# Interface edits in a nanobody designed against CutA

The starting design was a 120-residue nanobody (VHH) modelled against the divalent-cation tolerance protein CutA from Planctomycetota. It lay across a charged, largely helical surface and the adjoining C-terminal tail. All structures and binding outcomes described here were computed predictions, and none was measured.

Target sequence: MIRLFMVSHPVENADKLARSLVSKSLAACVHILPKGTSVYSWNGNLCEEEEVLLLVKTAAEPNLLTSEILEAHPHDCPEIIGLDISTGHQDYLDWILKSTKGTP

Starting design: QVQLQESGGGLVQPGGSLRLSCTASESISSLDIVGWYRQISGKERELVARILTRSGATDYSDSVKGRFTITRDNTKNTVYLQMNSLKRGDTAVYYCNANSLKDRELLNIWGQGTQVTVSS

Backbone model:
């Protein structure tokens, strides 16, 4: 199954996480979006936090990918959301598969 | 320089079991991910199973799920592949691989391989 994972991360060291995932064949590509603001409610308080969103394209097993992100991520409960990719350019999808399920 | 040594290959009948070992010359906890790959004659190497050395999270190819189990023993610097219910199609050279990223330098290490033959 080929998925897009959306991972929120502090601006600092987001590039380090992205490089690590690609170099370990846990992601084919990680696109780091420009800094944005997350707004949410936590323990009755309105919270606002500057961070970046990482778009992680992968066919790696979700639990394997999530475990690596959790080990590297500075937060206790980081945003990690996976979406199944139902359609796309087949050559690109095949490249994701080979990059993350093939030989490193 | 880290080196990987595979052992445990051999000849086995269909339905049999083998356990492969991959021993690192240094601590495996300093490596990020260790895996078993195989090369079936005439084909490219393919993933069999891999394990994150620190968390223990695992990934398996579909062809081996439920039959093979990857584990690690950090105190022995060894990663194991327990292969049960072996089939003729599992005949291959099995290679251990370790990956790590340290200060932007990719470490990618392969063992020499160990032959597994499932005879009919």
């Amino acid at each position: 199954m080929i998925r897009l994972f959306m991972v929120s991360h502090p601006v600092e060291n987001a590039d380090k996480l992205a490089r690590s995932l690609v170099s370990k064949s846990l992601a084919a590509c990680v696109h780091i979006l420009p800094k944005g603001t997350s707004v949410y409610s936590w323990n009755g308080n309105l919270c606002e936090e500057e961070e970046v969103l990482l778009l992680v394209k992968t066919a790696a097993e979700p639990n394997l990918l999530t475990s690596e992100i959790l080990e590297a991520h500075p937060h206790d409960c980081p945003e990690i959301i996976g979406l199944d990719i139902s359609t796309g350019h087949q050559d690109y999808l095949d490249w994701i598969l080979k990059s993350t399920k093939g030989t490193p | 320089q880290v080196q990987l040594q595979e052992s445990g290959g051999g000849l086995v009948q269909p339905g049999g079991s083998l356990r492969l070992s991959c021993t690192a010359s240094e601590s495996i906890s300093s490596l990020d991910i260790v895996g078993w790959y195989r090369q079936i004659s005439g084909k490219e190497r393919e993933l069999v199973a891999r394990i994150l050395t620190r968390s223990g999270a695992t990934d398996y190819s579909d062809s081996v799920k439920g039959r093979f189990t990857i584990t690690r023993d950090n105190t022995k610097n060894t990663v194991y592949l327990q292969m049960n219910s072996l089939k003729r199609g599992d005949t291959a050279v099995y290679y251990c691989n370790a990956n790590s990223l340290k200060d932007r330098e990719l470490l990618n290490i392969w063992g020499q391989g160990t032959q597994v033959t499932v005879s009919s």

Residues are numbered sequentially along each chain, without an antibody numbering scheme. The binder's CDR1 rested on target K24, and its CDR3 on target R19 and S23. CDR2 covered the target from E61 to E71 and also reached target S25, T100 and K101, while framework residues met the target's tail at T103 and P104. Each variant was made from, and compared with, the best design so far, called the baseline.

## L52W

Binder L52, in CDR2, lay against target L64 and E68. With tryptophan there, the variant was predicted to bind far more weakly. It could not be placed reliably on the target, so its contacts were unknown, but the indole may have been too bulky to fit beside the helix. The starting design remained the baseline.

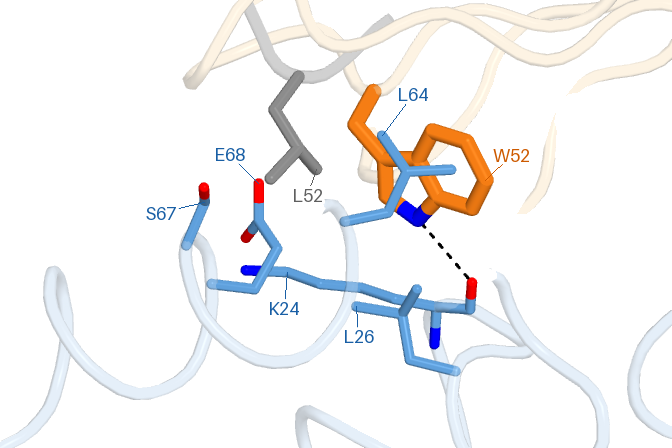
L52W, with the old side chain in gray, the new one in orange, and target K24, L26, L64, S67 and E68 in blue. Here and below, any dashes link polar atoms that lie close in one sampled model; only those that persist from model to model count as bonds in the text.

## R104D

This edit reversed the charge of binder R104 in CDR3, which touched the likewise positive target R19. The result was a large predicted gain, and R104D was carried forward. D104 formed a salt bridge with target R19. Elsewhere, binder D59 gained a hydrogen bond to the backbone of target E61, and the backbone of binder Y60 gained one to target K101. Relief of repulsion between the arginines probably contributed, although this variant alone could not separate that from the new attraction.

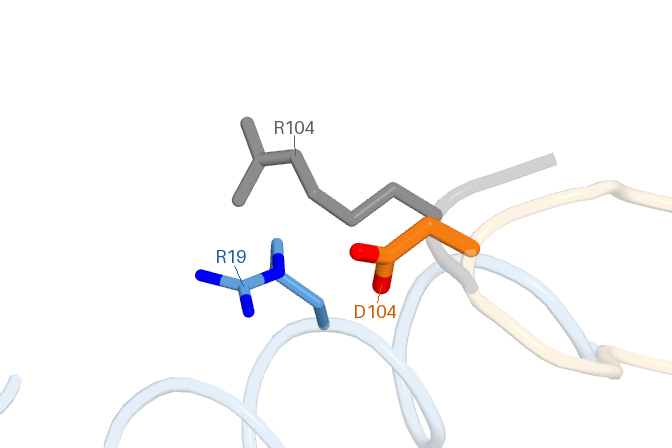
R104D beside target R19.

## R50Q

In CDR2, binder R50 hydrogen-bonded to the backbone of target S25 and T100 and touched target L64. Its replacement by glutamine came out far behind in the prediction and was discarded. Q50 kept the L64 contact but made neither hydrogen bond. Arginine's reach and multiple donors probably let it join two target segments that the shorter amide could not span.

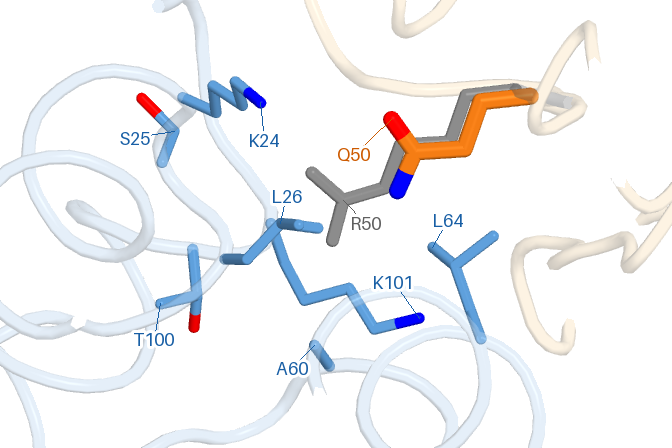
R50Q among target residues including S25, L64 and T100.

## A57Y

Binder A57, a small CDR2 residue touching target L64, was enlarged to tyrosine. Predicted binding was about the same, so alanine stayed. Y57 spread over target N63, L64 and S67, while binder R50 lost its contact with L64 and binder L52 its contact with S67. The ring may have redistributed packing without improving it.

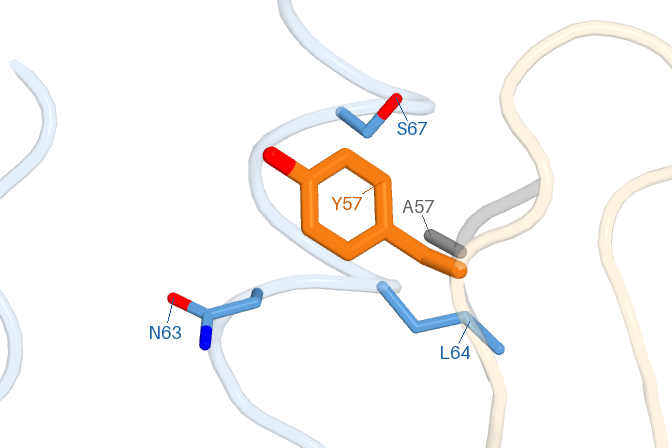
A57Y with target N63, L64 and S67.

## L52M

Methionine replaced binder L52, which in this baseline contacted target L64, S67 and E68. The variant came out level in the prediction and was not adopted. M52 still met L64 and E68, suggesting that a flexible side chain of similar size did much the same job.

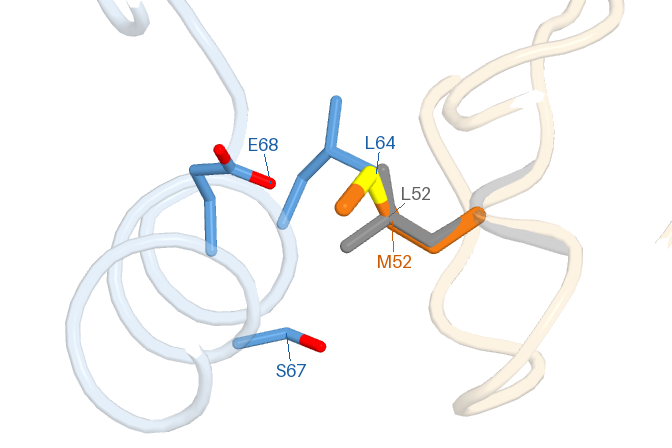
L52M with target L64, S67 and E68.

## D59H

Binder D59, in CDR2, formed a salt bridge with target K101 and a hydrogen bond to the backbone of target E61. It also lay against target L64 and E61, despite sharing the latter's charge. Histidine here made the design far less likely to bind, by the model, and D59 was retained. No dependable binding arrangement emerged. Loss of the carboxylate's polar interactions was a plausible cause, though the ring's bulk could also have mattered.

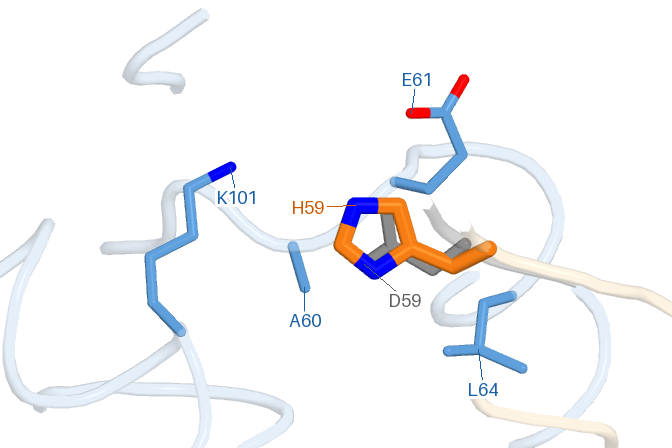
D59H with target A60, E61, L64 and K101.

## L52G

Glycine removed the side chain with which binder L52 met target L64, S67 and E68. This variant was predicted to bind more tightly and became the baseline. G52 only grazed L64 and E68. Binder N99 gained contact with target K24, whereas binder D59 and W110 lost contact with target L64 and T103, respectively. These contacts did not clearly explain the gain; less bulk or a freer backbone may have let CDR2 settle more favorably.

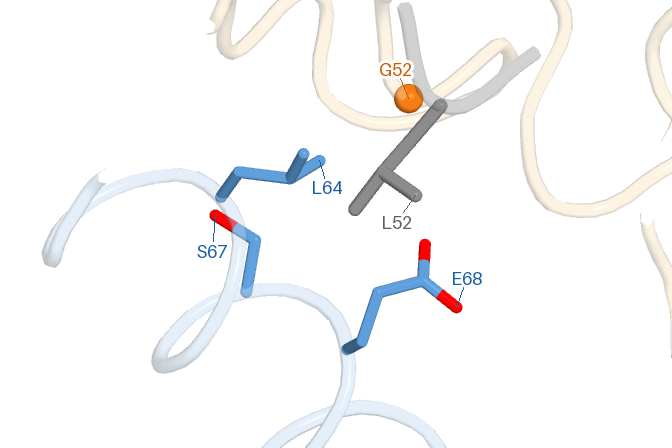
L52G with target L64, S67 and E68.

## D104W and N108M

Two CDR3 residues changed together: binder D104, salt-bridged to target R19, became tryptophan, and binder N108, which brushed target P104, became methionine. The prediction hardly moved, and neither edit was kept. W104 lay against target K16 and R19, and M108 made marginal contact with target S23. Either the salt bridge mattered little or the new contacts compensated for it; the two edits' effects could not be separated.

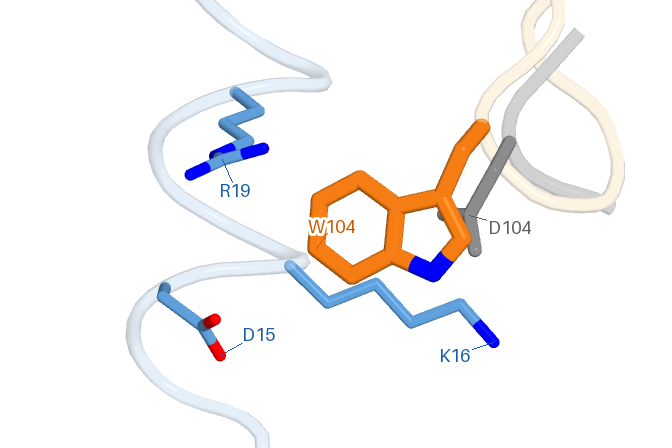
D104W with target D15, K16 and R19.

## G52E

Binder G52, in only faint contact with target L64 and E68, was changed to glutamate. A large predicted loss followed, leaving glycine in place. E52 restored packing against both residues but brought a negative charge close to target E68 and E71. Repulsion probably outweighed the added contact. Together with the tryptophan and methionine variants, this suggested a site that tolerated medium-sized nonpolar side chains but did better with none.

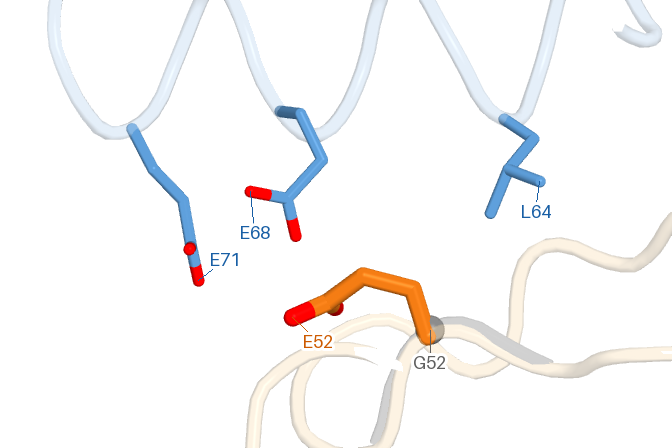
G52E with target L64, E68 and E71.

## D104S

Binder D104, the salt-bridge partner of target R19, was replaced by a small, neutral serine. Predicted binding was essentially unchanged, and the baseline kept aspartate. S104 had no persistent contact with the target, so the salt bridge appeared dispensable. The earlier gain from R104D therefore probably came mostly from removing arginine from a positive patch.

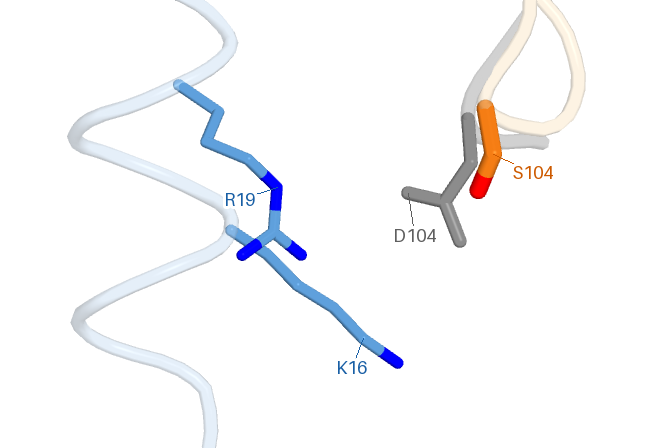
D104S with target K16 and R19.

## D32N

In CDR1, binder D32 rested against target K24 and formed a salt bridge with it, while also lying near the negative target E68. The asparagine variant was predicted to bind more weakly and was set aside. N32 still touched K24 but lacked the salt bridge. Because the two side chains are similar in shape, the loss suggested that attraction to K24 outweighed any repulsion from E68.

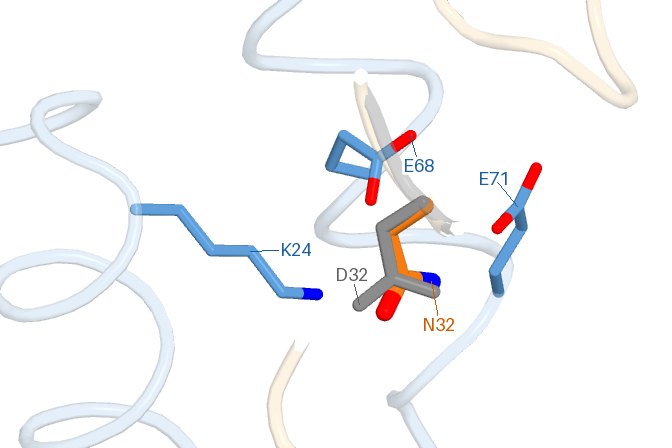
D32N with target K24, E68 and E71.

## L101Y and L106P

In CDR3, binder L101, touching target S20, became tyrosine, and binder L106, touching target S23, became proline. The pair came out ahead in the prediction, and both edits entered the baseline. Y101 extended across target R19, S20 and K24, while P106 only skimmed S23. Binder D104 switched its salt bridge from target R19 to K16. Broader aromatic packing, a loop reshaped by proline, or both could have been responsible, as neither edit was tested alone.

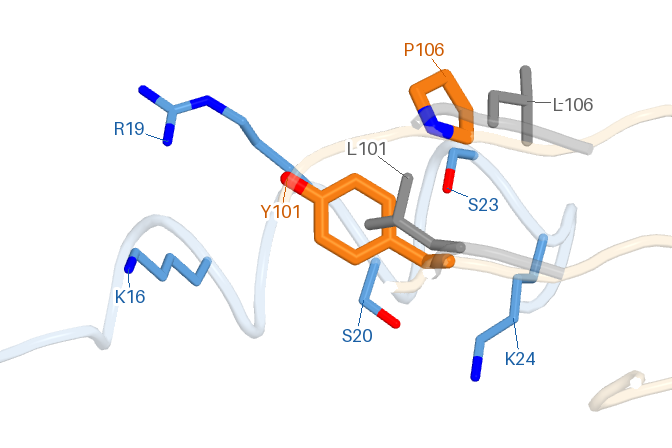
L101Y and L106P with target K16, R19, S20, S23 and K24.

## R50Y and Y101L

Tyrosine replaced binder R50, which bonded to the backbone of target S25 and T100, while binder Y101, lying over target R19, S20 and K24, reverted to leucine. By the model, this variant was far less likely to bind, and both edits were dropped. Its position on the target was too uncertain to assign contacts. The R50Q result made loss of arginine the likelier main cause, but the reversion may have contributed.

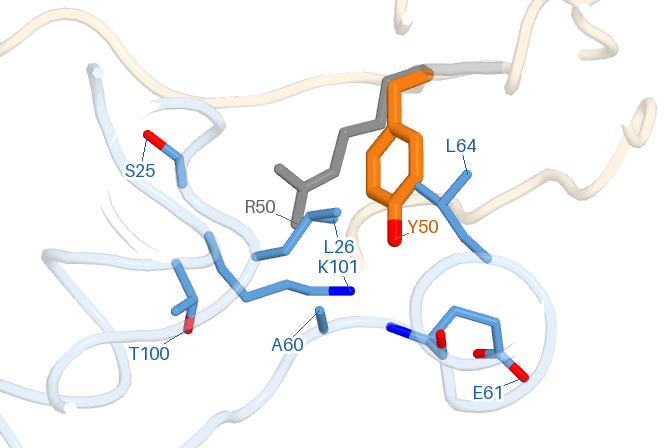
R50Y, with the variant laid onto the earlier design's pose, near target residues including S25, L64 and T100.

## S100R

Binder S100, a CDR3 residue at the fringe of target S23 and K24, was changed to arginine. There was no appreciable predicted gain or loss, and serine remained. R100 found no stable partner on the target, suggesting that this side chain contributed little to the interface.

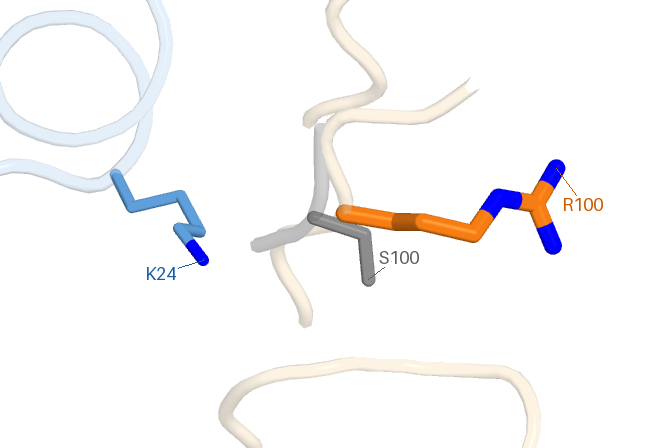
S100R with target K24.

## I33W

Tryptophan was placed at binder I33 in CDR1, which contacted target K24, L26 and E68. The variant roughly matched the baseline in the prediction and was not carried forward. W33 kept the L26 contact and hydrogen-bonded to the backbone of K24, but no longer met E68, and binder R54 lost its packing against target E71. These changes may have offset one another.

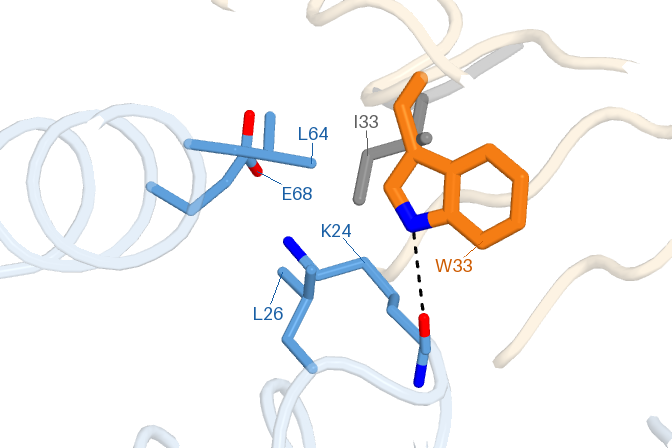
I33W with target K24, L26, L64 and E68.

## I33V

Binder I33, lying against target K24, L26 and E68, was shortened to valine. The design was predicted to bind about as tightly as before, so the baseline stood. V33 retained only the E68 contact. With both larger and smaller residues tolerated, the exact packing here seemed to matter little.

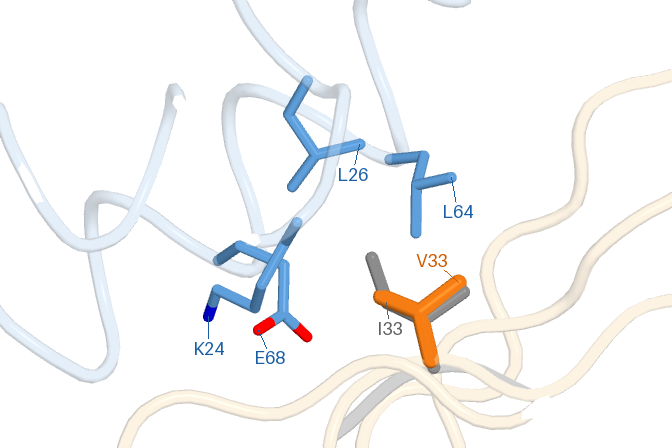
I33V with target K24, L26, L64 and E68.

## N108Y

Binder N108 in CDR3, which scarcely reached target P104, became tyrosine. The prediction showed little difference, and the edit was not kept. Y108 hydrogen-bonded to the backbone of target S23, and framework contacts shifted along the target's tail. The new bond may have done little more than replace one to water.

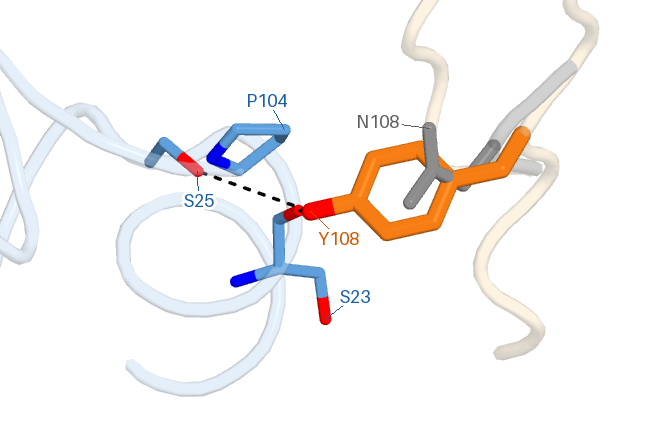
N108Y with target S23, S25 and P104.

## The resulting design

The best design overall carried L52G, L101Y, R104D and L106P. It was predicted to bind far more tightly than the starting design, and its interface was modelled with confidence.

Final design: QVQLQESGGGLVQPGGSLRLSCTASESISSLDIVGWYRQISGKERELVARIGTRSGATDYSDSVKGRFTITRDNTKNTVYLQMNSLKRGDTAVYYCNANSYKDDEPLNIWGQGTQVTVSS

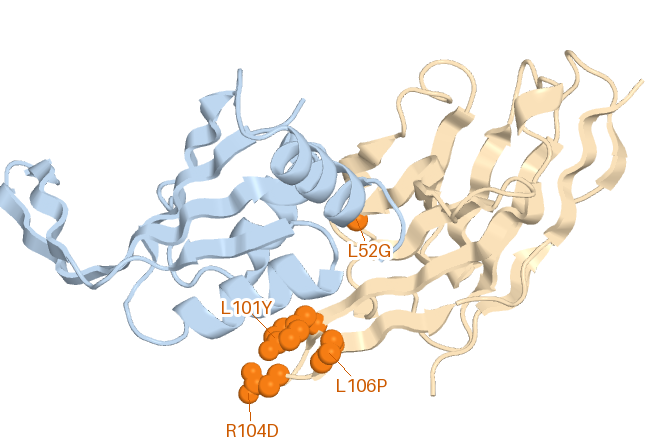
The whole final complex, with the target in pale blue, the binder in pale orange and the side chains that differ from the start as orange spheres.

## What the predictions favored against CutA

The predictions favored keeping a few charged anchors on the binder: arginine at 50 to reach the backbone of target S25 and T100, aspartate at 59 for target K101 and the E61 backbone, and aspartate at 32 for target K24. Binder R54 also paired with target E71, and framework residues including Y37, L47 and W110 held the target's C-terminal end, but these positions were never edited.

At binder position 52, glycine fared best. At 104, facing target K16 and R19, avoiding a positive charge appeared more important than forming a salt bridge. Tyrosine at binder position 101 and proline at 106 were favored as a pair. The replacements tried at binder positions 33, 57, 100 and 108 made little predicted difference, even when they added contacts.

The predictions disfavored replacing the anchors, putting a large aromatic or an acidic residue at binder position 52 beside target E68 and E71, and setting arginine at binder position 104 against target R19.